The target is a secretion system C-terminal sorting domain-containing protein from Dyadobacter sp. 50-39, or possibly one domain of it: MAVVGIEEQETAAPATDLFVSPNPNSGQFEVSFYLNKGEAAVLSVLDMRGNAHFRQTLSGEGIHRQKISLSNIPSGTYLVQIKRESGSTSTRTIILK

The starting binder is an antibody Fv: VH: EVQLQQSGTVLARPGASVKMSCEASGYTGTNYVMHWVKQRPGQGLEWIGAIYPQTGRTSYIQKFKGKAKLTAVTSTTSVYMELSSLTNEDSAVYYCTLVDVETRESYWGQGTLVTVSA VL: EIVLTQSPVTLSVTPGDSVSLSCRASRDVRKYLHWFQQTSHESPRLLIKYASTRASGIPSRFSGSGSGTDFTLSINSVETEDFGMYFCQQTFGSYATFGGGTKLEIK

This is the structural model for those sequences.
Amino acid sequence: MAVVGIEEQETAAPATDLFVSPNPNSGQFEVSFYLNKGEAAVLSVLDMRGNAHFRQTLSGEGIHRQKISLSNIPSGTYLVQIKRESGSTSTRTIILK
Amino acid sequence: EVQLQQSGTVLARPGASVKMSCEASGYTGTNYVMHWVKQRPGQGLEWIGAIYPQTGRTSYIQKFKGKAKLTAVTSTTSVYMELSSLTNEDSAVYYCTLVDVETRESYWGQGTLVTVSA
Amino acid sequence: EIVLTQSPVTLSVTPGDSVSLSCRASRDVRKYLHWFQQTSHESPRLLIKYASTRASGIPSRFSGSGSGTDFTLSINSVETEDFGMYFCQQTFGSYATFGGGTKLEIK
């Protein structure tokens, strides 16, 4: 085996997608996404009835890691959404237990 | 001005299926969910379920699981509901309503009358 | 499923009267309680969202209060166009549900 060490998988390439972990979860999870220079976005957590359980405006270039804690809300399907000022929207489905 | 236009009156026989439509015009938001609601003559409102047209994700109250099926066409603002295995208990007006998740404002279609008779 | 019980079933009043309509939830729904009006042969329309916030274009004679399990819709000085059905809806539970409605009718 010619393993010389752990390589850095990615040094600078920004991801434009939305990542949520863990999923499923019990209302505590982390949302990761990238914002370009000069970009602002709104992070939301939505249920299937149209309610927002979390909403925050974010700005600043780079990777954002947002810890979210939702308590005493029903189990089921929820959507995590990033809506950028450019008009683009990224959405991920999460399952709350 | 936001308007929801629903498809026309349906006359159907027991056991058949019907598919009805709902299309929004004049809506400029980007975060919305469509709810579907049943109202039998002289009676109250029953929530059937919801769909996020942008993702296709659906939720149904237990009574309507297997009875109602919600779909959406992402290239338009059209949402559809199919009712299967019709009985006269399905005779009702069916409303679609668009709920803007940012403002929580809701907009209602004019309703689709479904009549099931032998 | 969360059951909403509305009372009274029917309320007969004269224009100019002030009234209160009750909606009681079988479980805590926080503030996720909305009020709708359905007059005549029209579709329902939103009056109050999140227990106490008036929807766009709704006259100030309509107000809502409450949280948890006990909610009230108040109409100060009922006008002739206010007669019709009033429904509460909760959206907190895994599925939305409506109350059975209160009919506001002219005495």

The site spans the target's loops at M48–A52 and S71–S75, plus strand residues including L46, R55, T77, L79, Q81, T91 and T93. Binder residues carry H: (heavy chain) or L: (light chain), target residues have no prefix, and numbering is sequential along each chain. All structures and binding effects here are computed, not measured.

## Trial 1

L:F92 rests against I73 and P74, and its backbone hydrogen-bonds to R49. What does F to E at position L:92 do?

Prediction: Computed binding goes down sharply. No reliable pose emerges, but a charged carboxylate probably suits this nonpolar patch poorly.

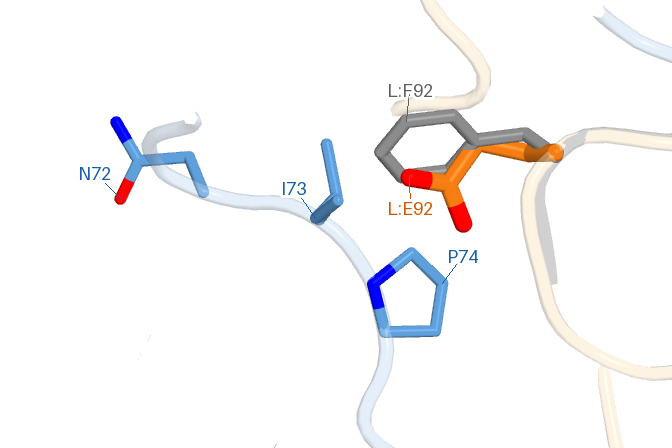
F to E at position L:92, overlaid on the parent pose by N72, I73 and P74, with the old side chain gray, the new orange and the target blue. Dashes in these pictures mark polar contacts in a single prediction; a bond that most other predictions lack is treated as absent in the text.

## Trial 2

H:R57 touches M48 and T93, hydrogen-bonding to the latter. How does R to Y at position H:57 fare?

Prediction: It scores far above the parent sequence and replaces it. The tyrosine contacts M48 and hydrogen-bonds to T77, while several other hydrogen bonds rearrange. Removing a positive charge from this partly nonpolar surface may be what helps.

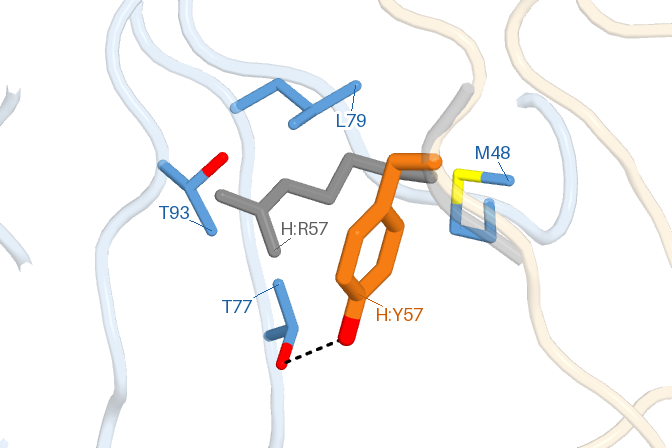
R to Y at position H:57, with M48, T77, L79 and T93.

## Trial 3

L:T91 lies against R49, bonds to R49 and N51 through its backbone, and makes another hydrogen bond to N51. What follows from T to S at position L:91?

Prediction: The mutation is predicted to weaken binding greatly, and the model finds no dependable pose. Serine lacks only a methyl group, and the contacts do not explain so large a loss.

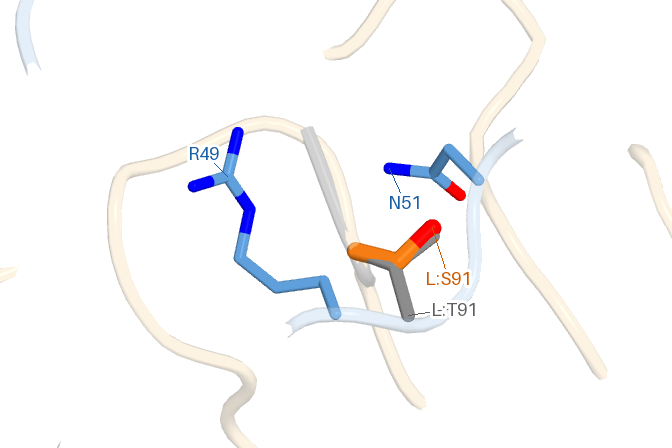
T to S at position L:91, overlaid on the parent pose by R49 and N51.

## Trial 4

H:V33 only grazes L46, D47, M48 and G50, while H:Q54 hydrogen-bonds to Q81 and T89. What happens with V to F at position H:33 and Q to E at position H:54?

Prediction: The pair comes out ahead in the prediction and is carried forward. H:F33 settles against L46, M48, G50 and L79, while H:E54 touches T89 without the former hydrogen bonds. The ring plausibly fills a hydrophobic hollow, though this trial cannot apportion credit.

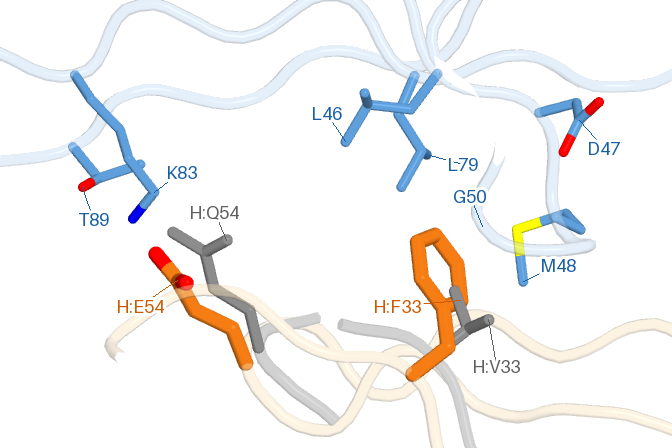
V to F at position H:33 and Q to E at position H:54, near L46, M48, L79 and T89.

## Trial 5

H:Y57 now sits against M48, L79 and T93. Where does Y to E at position H:57 lead?

Prediction: Computed binding goes up, giving a new parent sequence. Glutamate keeps those contacts, adds T77 and hydrogen-bonds to T93. Arginine also makes that bond, so the preference may reflect charge on a target face bearing several basic residues.

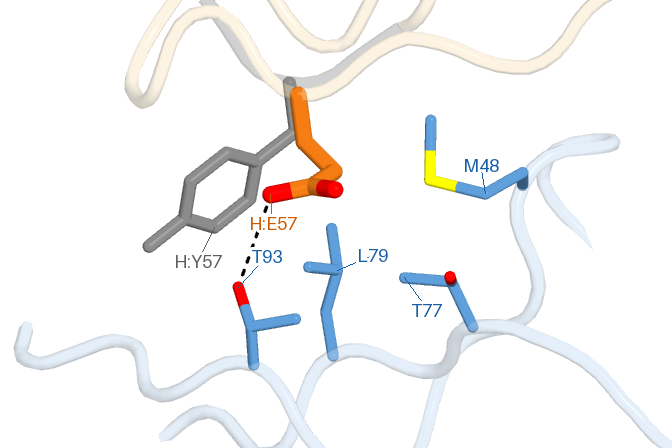
Y to E at position H:57, with M48, T77, L79 and T93.

## Trial 6

H:F33 contacts M48, G50 and L79. What is the effect of F to L at position H:33?

Prediction: The variant scores far below the parent sequence. Leucine retains only M48, and H:H35 loses its hydrogen bond to the R49 backbone. The smaller side chain apparently cannot span the patch.

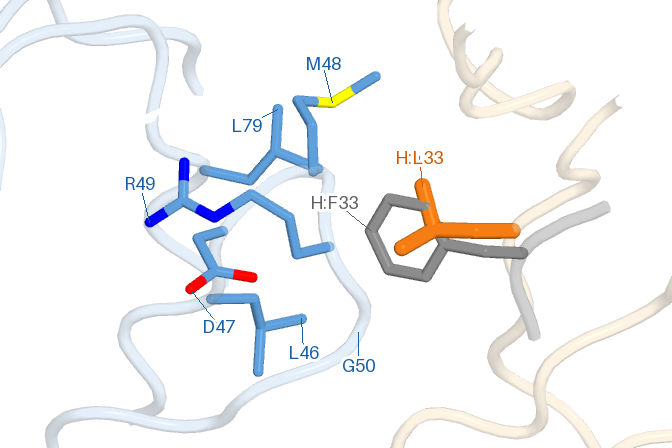
F to L at position H:33, with L46–G50 and L79.

## Trial 7

L:R30 hydrogen-bonds to the backbones of S71 and N72, and L:T91 engages R49 and N51. How do R to L at position L:30 and T to N at position L:91 fare together?

Prediction: They come out behind in the prediction. L:N91 preserves the threonine's contacts, but L:L30 merely brushes N72. Leucine's side chain cannot donate hydrogen bonds, a possible cause, although neither mutation is tested alone.

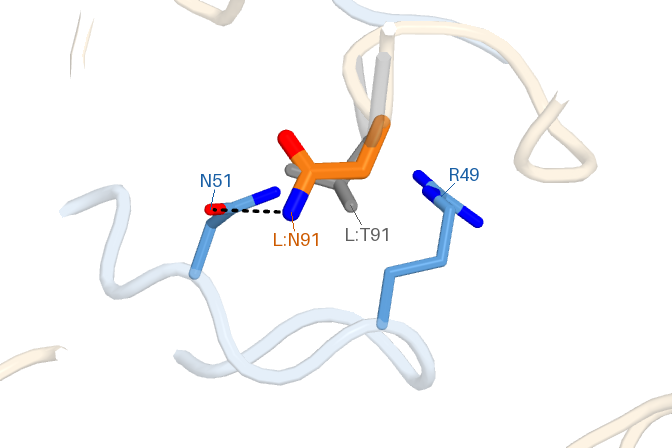
T to N at position L:91, with R49 and N51.

## Trial 8

H:F33 covers M48, G50 and L79, and H:E102 forms a salt bridge with R55. What comes of F to G at position H:33 with E to H at position H:102?

Prediction: Computed binding drops steeply, leaving no trustworthy pose. Glycine removes the ring and histidine removes the negative charge, so either or both could be responsible.

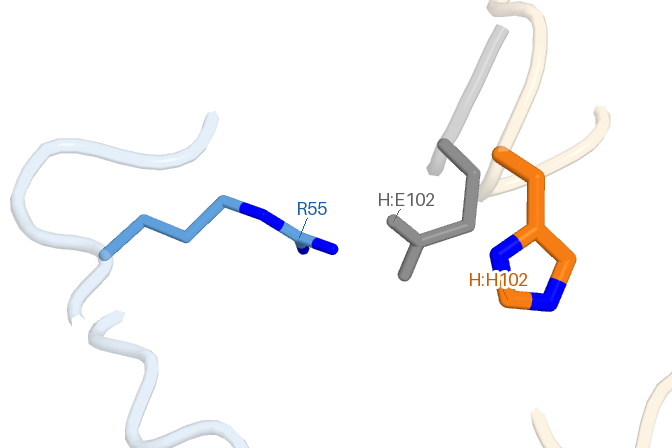
E to H at position H:102, overlaid on the parent pose by R55.

## Trial 9

H:N31 hydrogen-bonds to Q81. What does N to L at position H:31 do?

Prediction: It comes out far behind in the prediction. Leucine finds no stable contact and the binder shifts, bringing H:Y32 onto D47, M48 and R49 while H:F33 loses G50 and L79. The amide's hydrogen bond probably helps position the heavy chain.

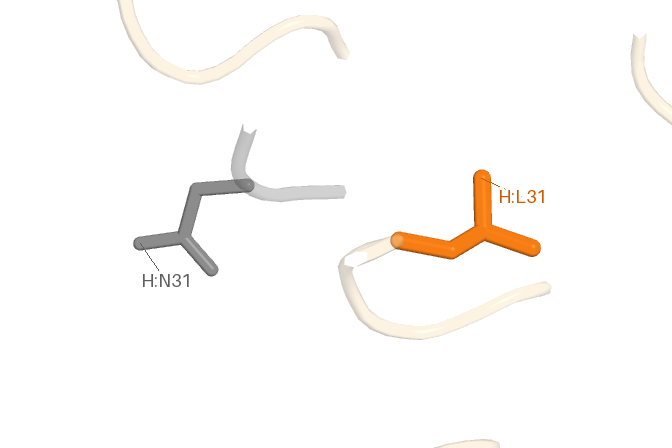
N to L at position H:31, with the old binder overlaid on the new pose and no target residue near enough to draw.

## Trial 10

L:S94 hydrogen-bonds to the S75 backbone, and its own backbone bonds to R49. How does S to G at position L:94 compare?

Prediction: It scores about level, and the parent sequence stays. Glycine keeps the R49 bond but loses the one to S75. That bond may be dispensable, or offset by new contacts elsewhere with R49 and H53.

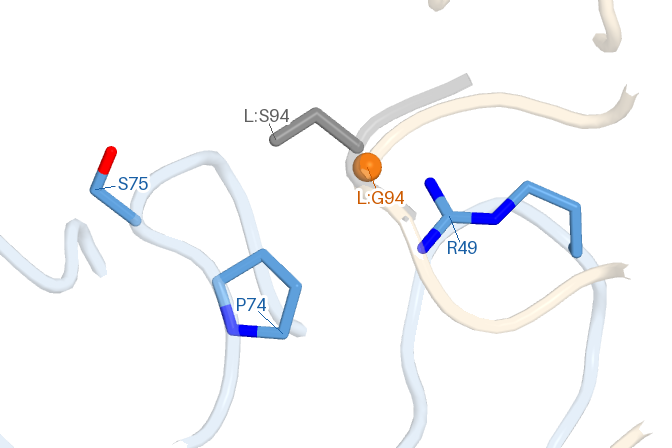
S to G at position L:94, with R49, P74 and S75.

## Trial 11

L:R30 donates hydrogen bonds to the S71 and N72 backbones. What follows from R to K at position L:30?

Prediction: Computed binding hardly moves, so arginine remains. Lysine keeps only the N72 bond, suggesting that one such link from a long, basic side chain suffices.

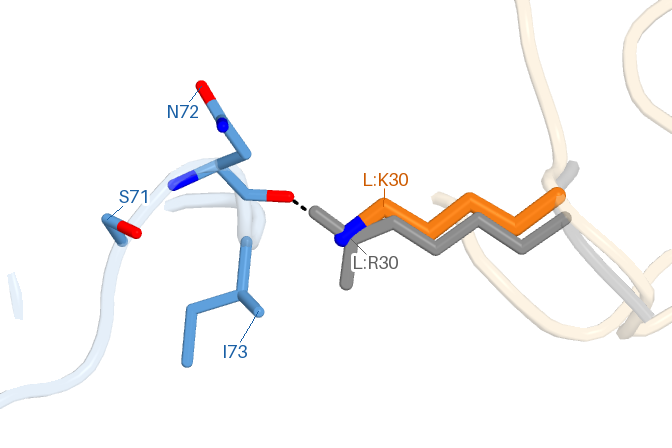
R to K at position L:30, with S71, N72 and I73.

## Trial 12

H:T55 touches the target's T91, while H:E105 has no lasting target contact. What happens with T to I at position H:55 and E to D at position H:105?

Prediction: Predicted binding is essentially unchanged, and neither mutation is kept. Isoleucine still touches T91 and aspartate gains no partner, so the interface probably sees little difference.

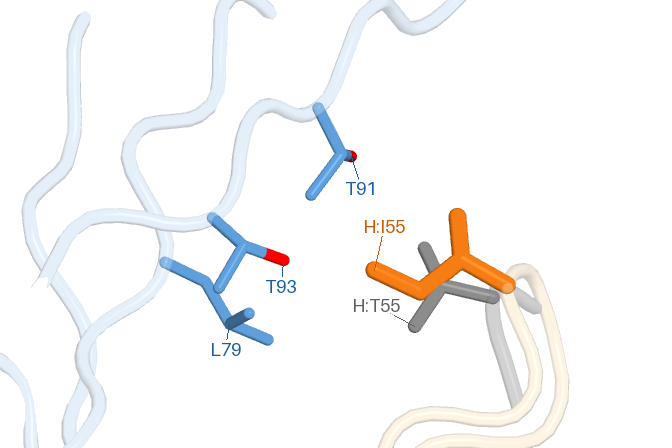
T to I at position H:55, with L79, T91 and T93.

## Trial 13

H:E57 contacts M48, T77 and L79 and hydrogen-bonds to T93, while L:Y50 hydrogen-bonds to N51. Where do E to D at position H:57 and Y to Q at position L:50 lead?

Prediction: The pair roughly ties with the parent sequence and is not adopted. H:D57 keeps M48 and the T93 bond, L:Q50 leaves N51, and H:R104 gains a bond to the R49 backbone. A shorter acid seems tolerable, though opposing effects could cancel.

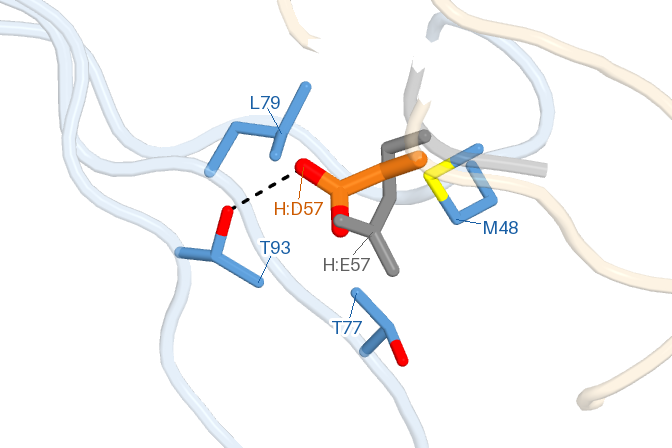
E to D at position H:57, with M48, T77, L79 and T93.

## Trial 14

H:F33 lies across M48, G50 and L79. What is the effect of F to I at position H:33?

Prediction: It is predicted to weaken binding. Like leucine, isoleucine reaches only M48, which suggests that hydrophobicity without the ring's breadth is not enough.

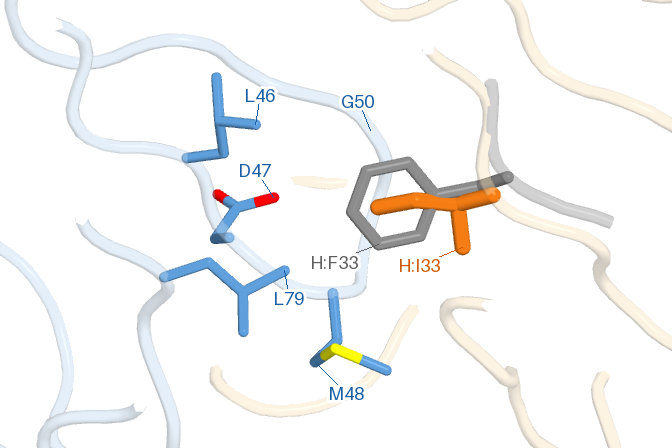
F to I at position H:33, with L46, M48, G50 and L79.

## Trial 15

L:T91 hydrogen-bonds to R49 and N51, and the L:G93 backbone bonds to R49. What comes of T to D at position L:91 with G to D at position L:93?

Prediction: Computed binding holds about steady, and the parent sequence stands. Both aspartates keep the earlier contacts without forming a salt bridge to R49. These bonds mostly use the binder's backbone, although that leaves the serine result at L:91 unexplained.

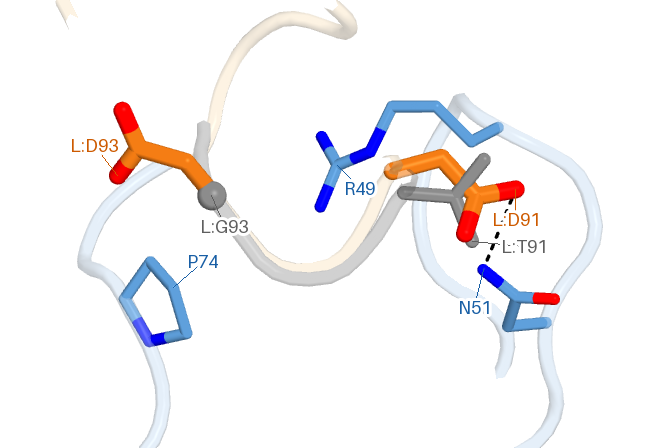
T to D at position L:91 and G to D at position L:93, with R49, N51 and P74.

## Trial 16

L:G93 meets R49 through a backbone hydrogen bond. How does G to Y at position L:93 fare?

Prediction: It comes out about even in the prediction and is not kept. Tyrosine preserves the bond and adds contact with P74, while L:S94 loses its S75 bond. There appears to be room for bulk but little reward.

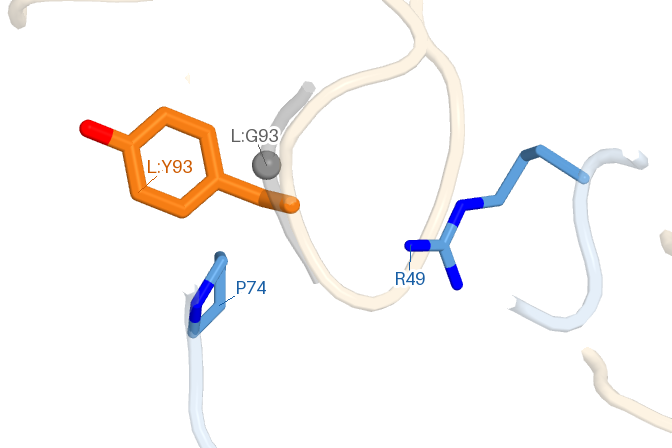
G to Y at position L:93, with R49 and P74.

## The resulting design

The best design comes from trial 5: VH: EVQLQQSGTVLARPGASVKMSCEASGYTGTNYFMHWVKQRPGQGLEWIGAIYPETGETSYIQKFKGKAKLTAVTSTTSVYMELSSLTNEDSAVYYCTLVDVETRESYWGQGTLVTVSA VL: EIVLTQSPVTLSVTPGDSVSLSCRASRDVRKYLHWFQQTSHESPRLLIKYASTRASGIPSRFSGSGSGTDFTLSINSVETEDFGMYFCQQTFGSYATFGGGTKLEIK

It carries V to F at position H:33, Q to E at position H:54 and R to E at position H:57. It scores far above the start, with a confidently modelled interface.

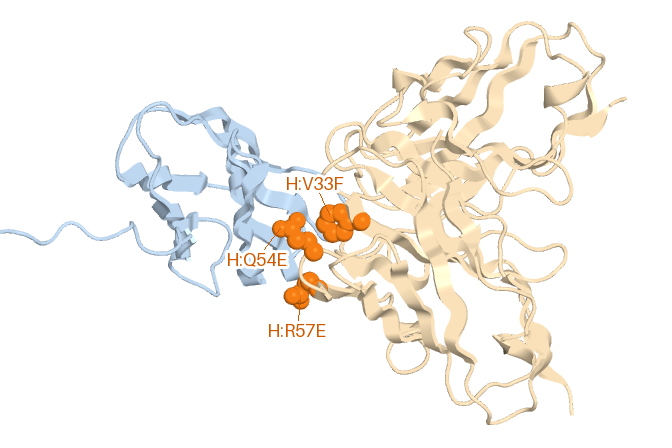
The final complex, with the target pale blue, the binder pale orange and side chains that differ from the start as orange spheres.

On the heavy chain, the predictions favor phenylalanine at H:33, spanning M48, G50 and L79, and a polar partner for Q81 at H:31. At H:57 they prefer an acid that hydrogen-bonds to T93. The final design also has H:E54 bonded to T91 and H:E102 paired with R55, though neither is tested alone.

On the light chain, they favor backbone bonds from L:91–L:94 to R49, a nonpolar ring at L:92 against P74, and probably a hydrogen-bond donor at L:30. Threonine is the safest choice at L:91, while L:93, L:94 and H:55 appear more permissive.

The predictions disfavor smaller aliphatic residues at H:33, leucine at H:31, arginine at H:57, serine at L:91 and glutamate at L:92.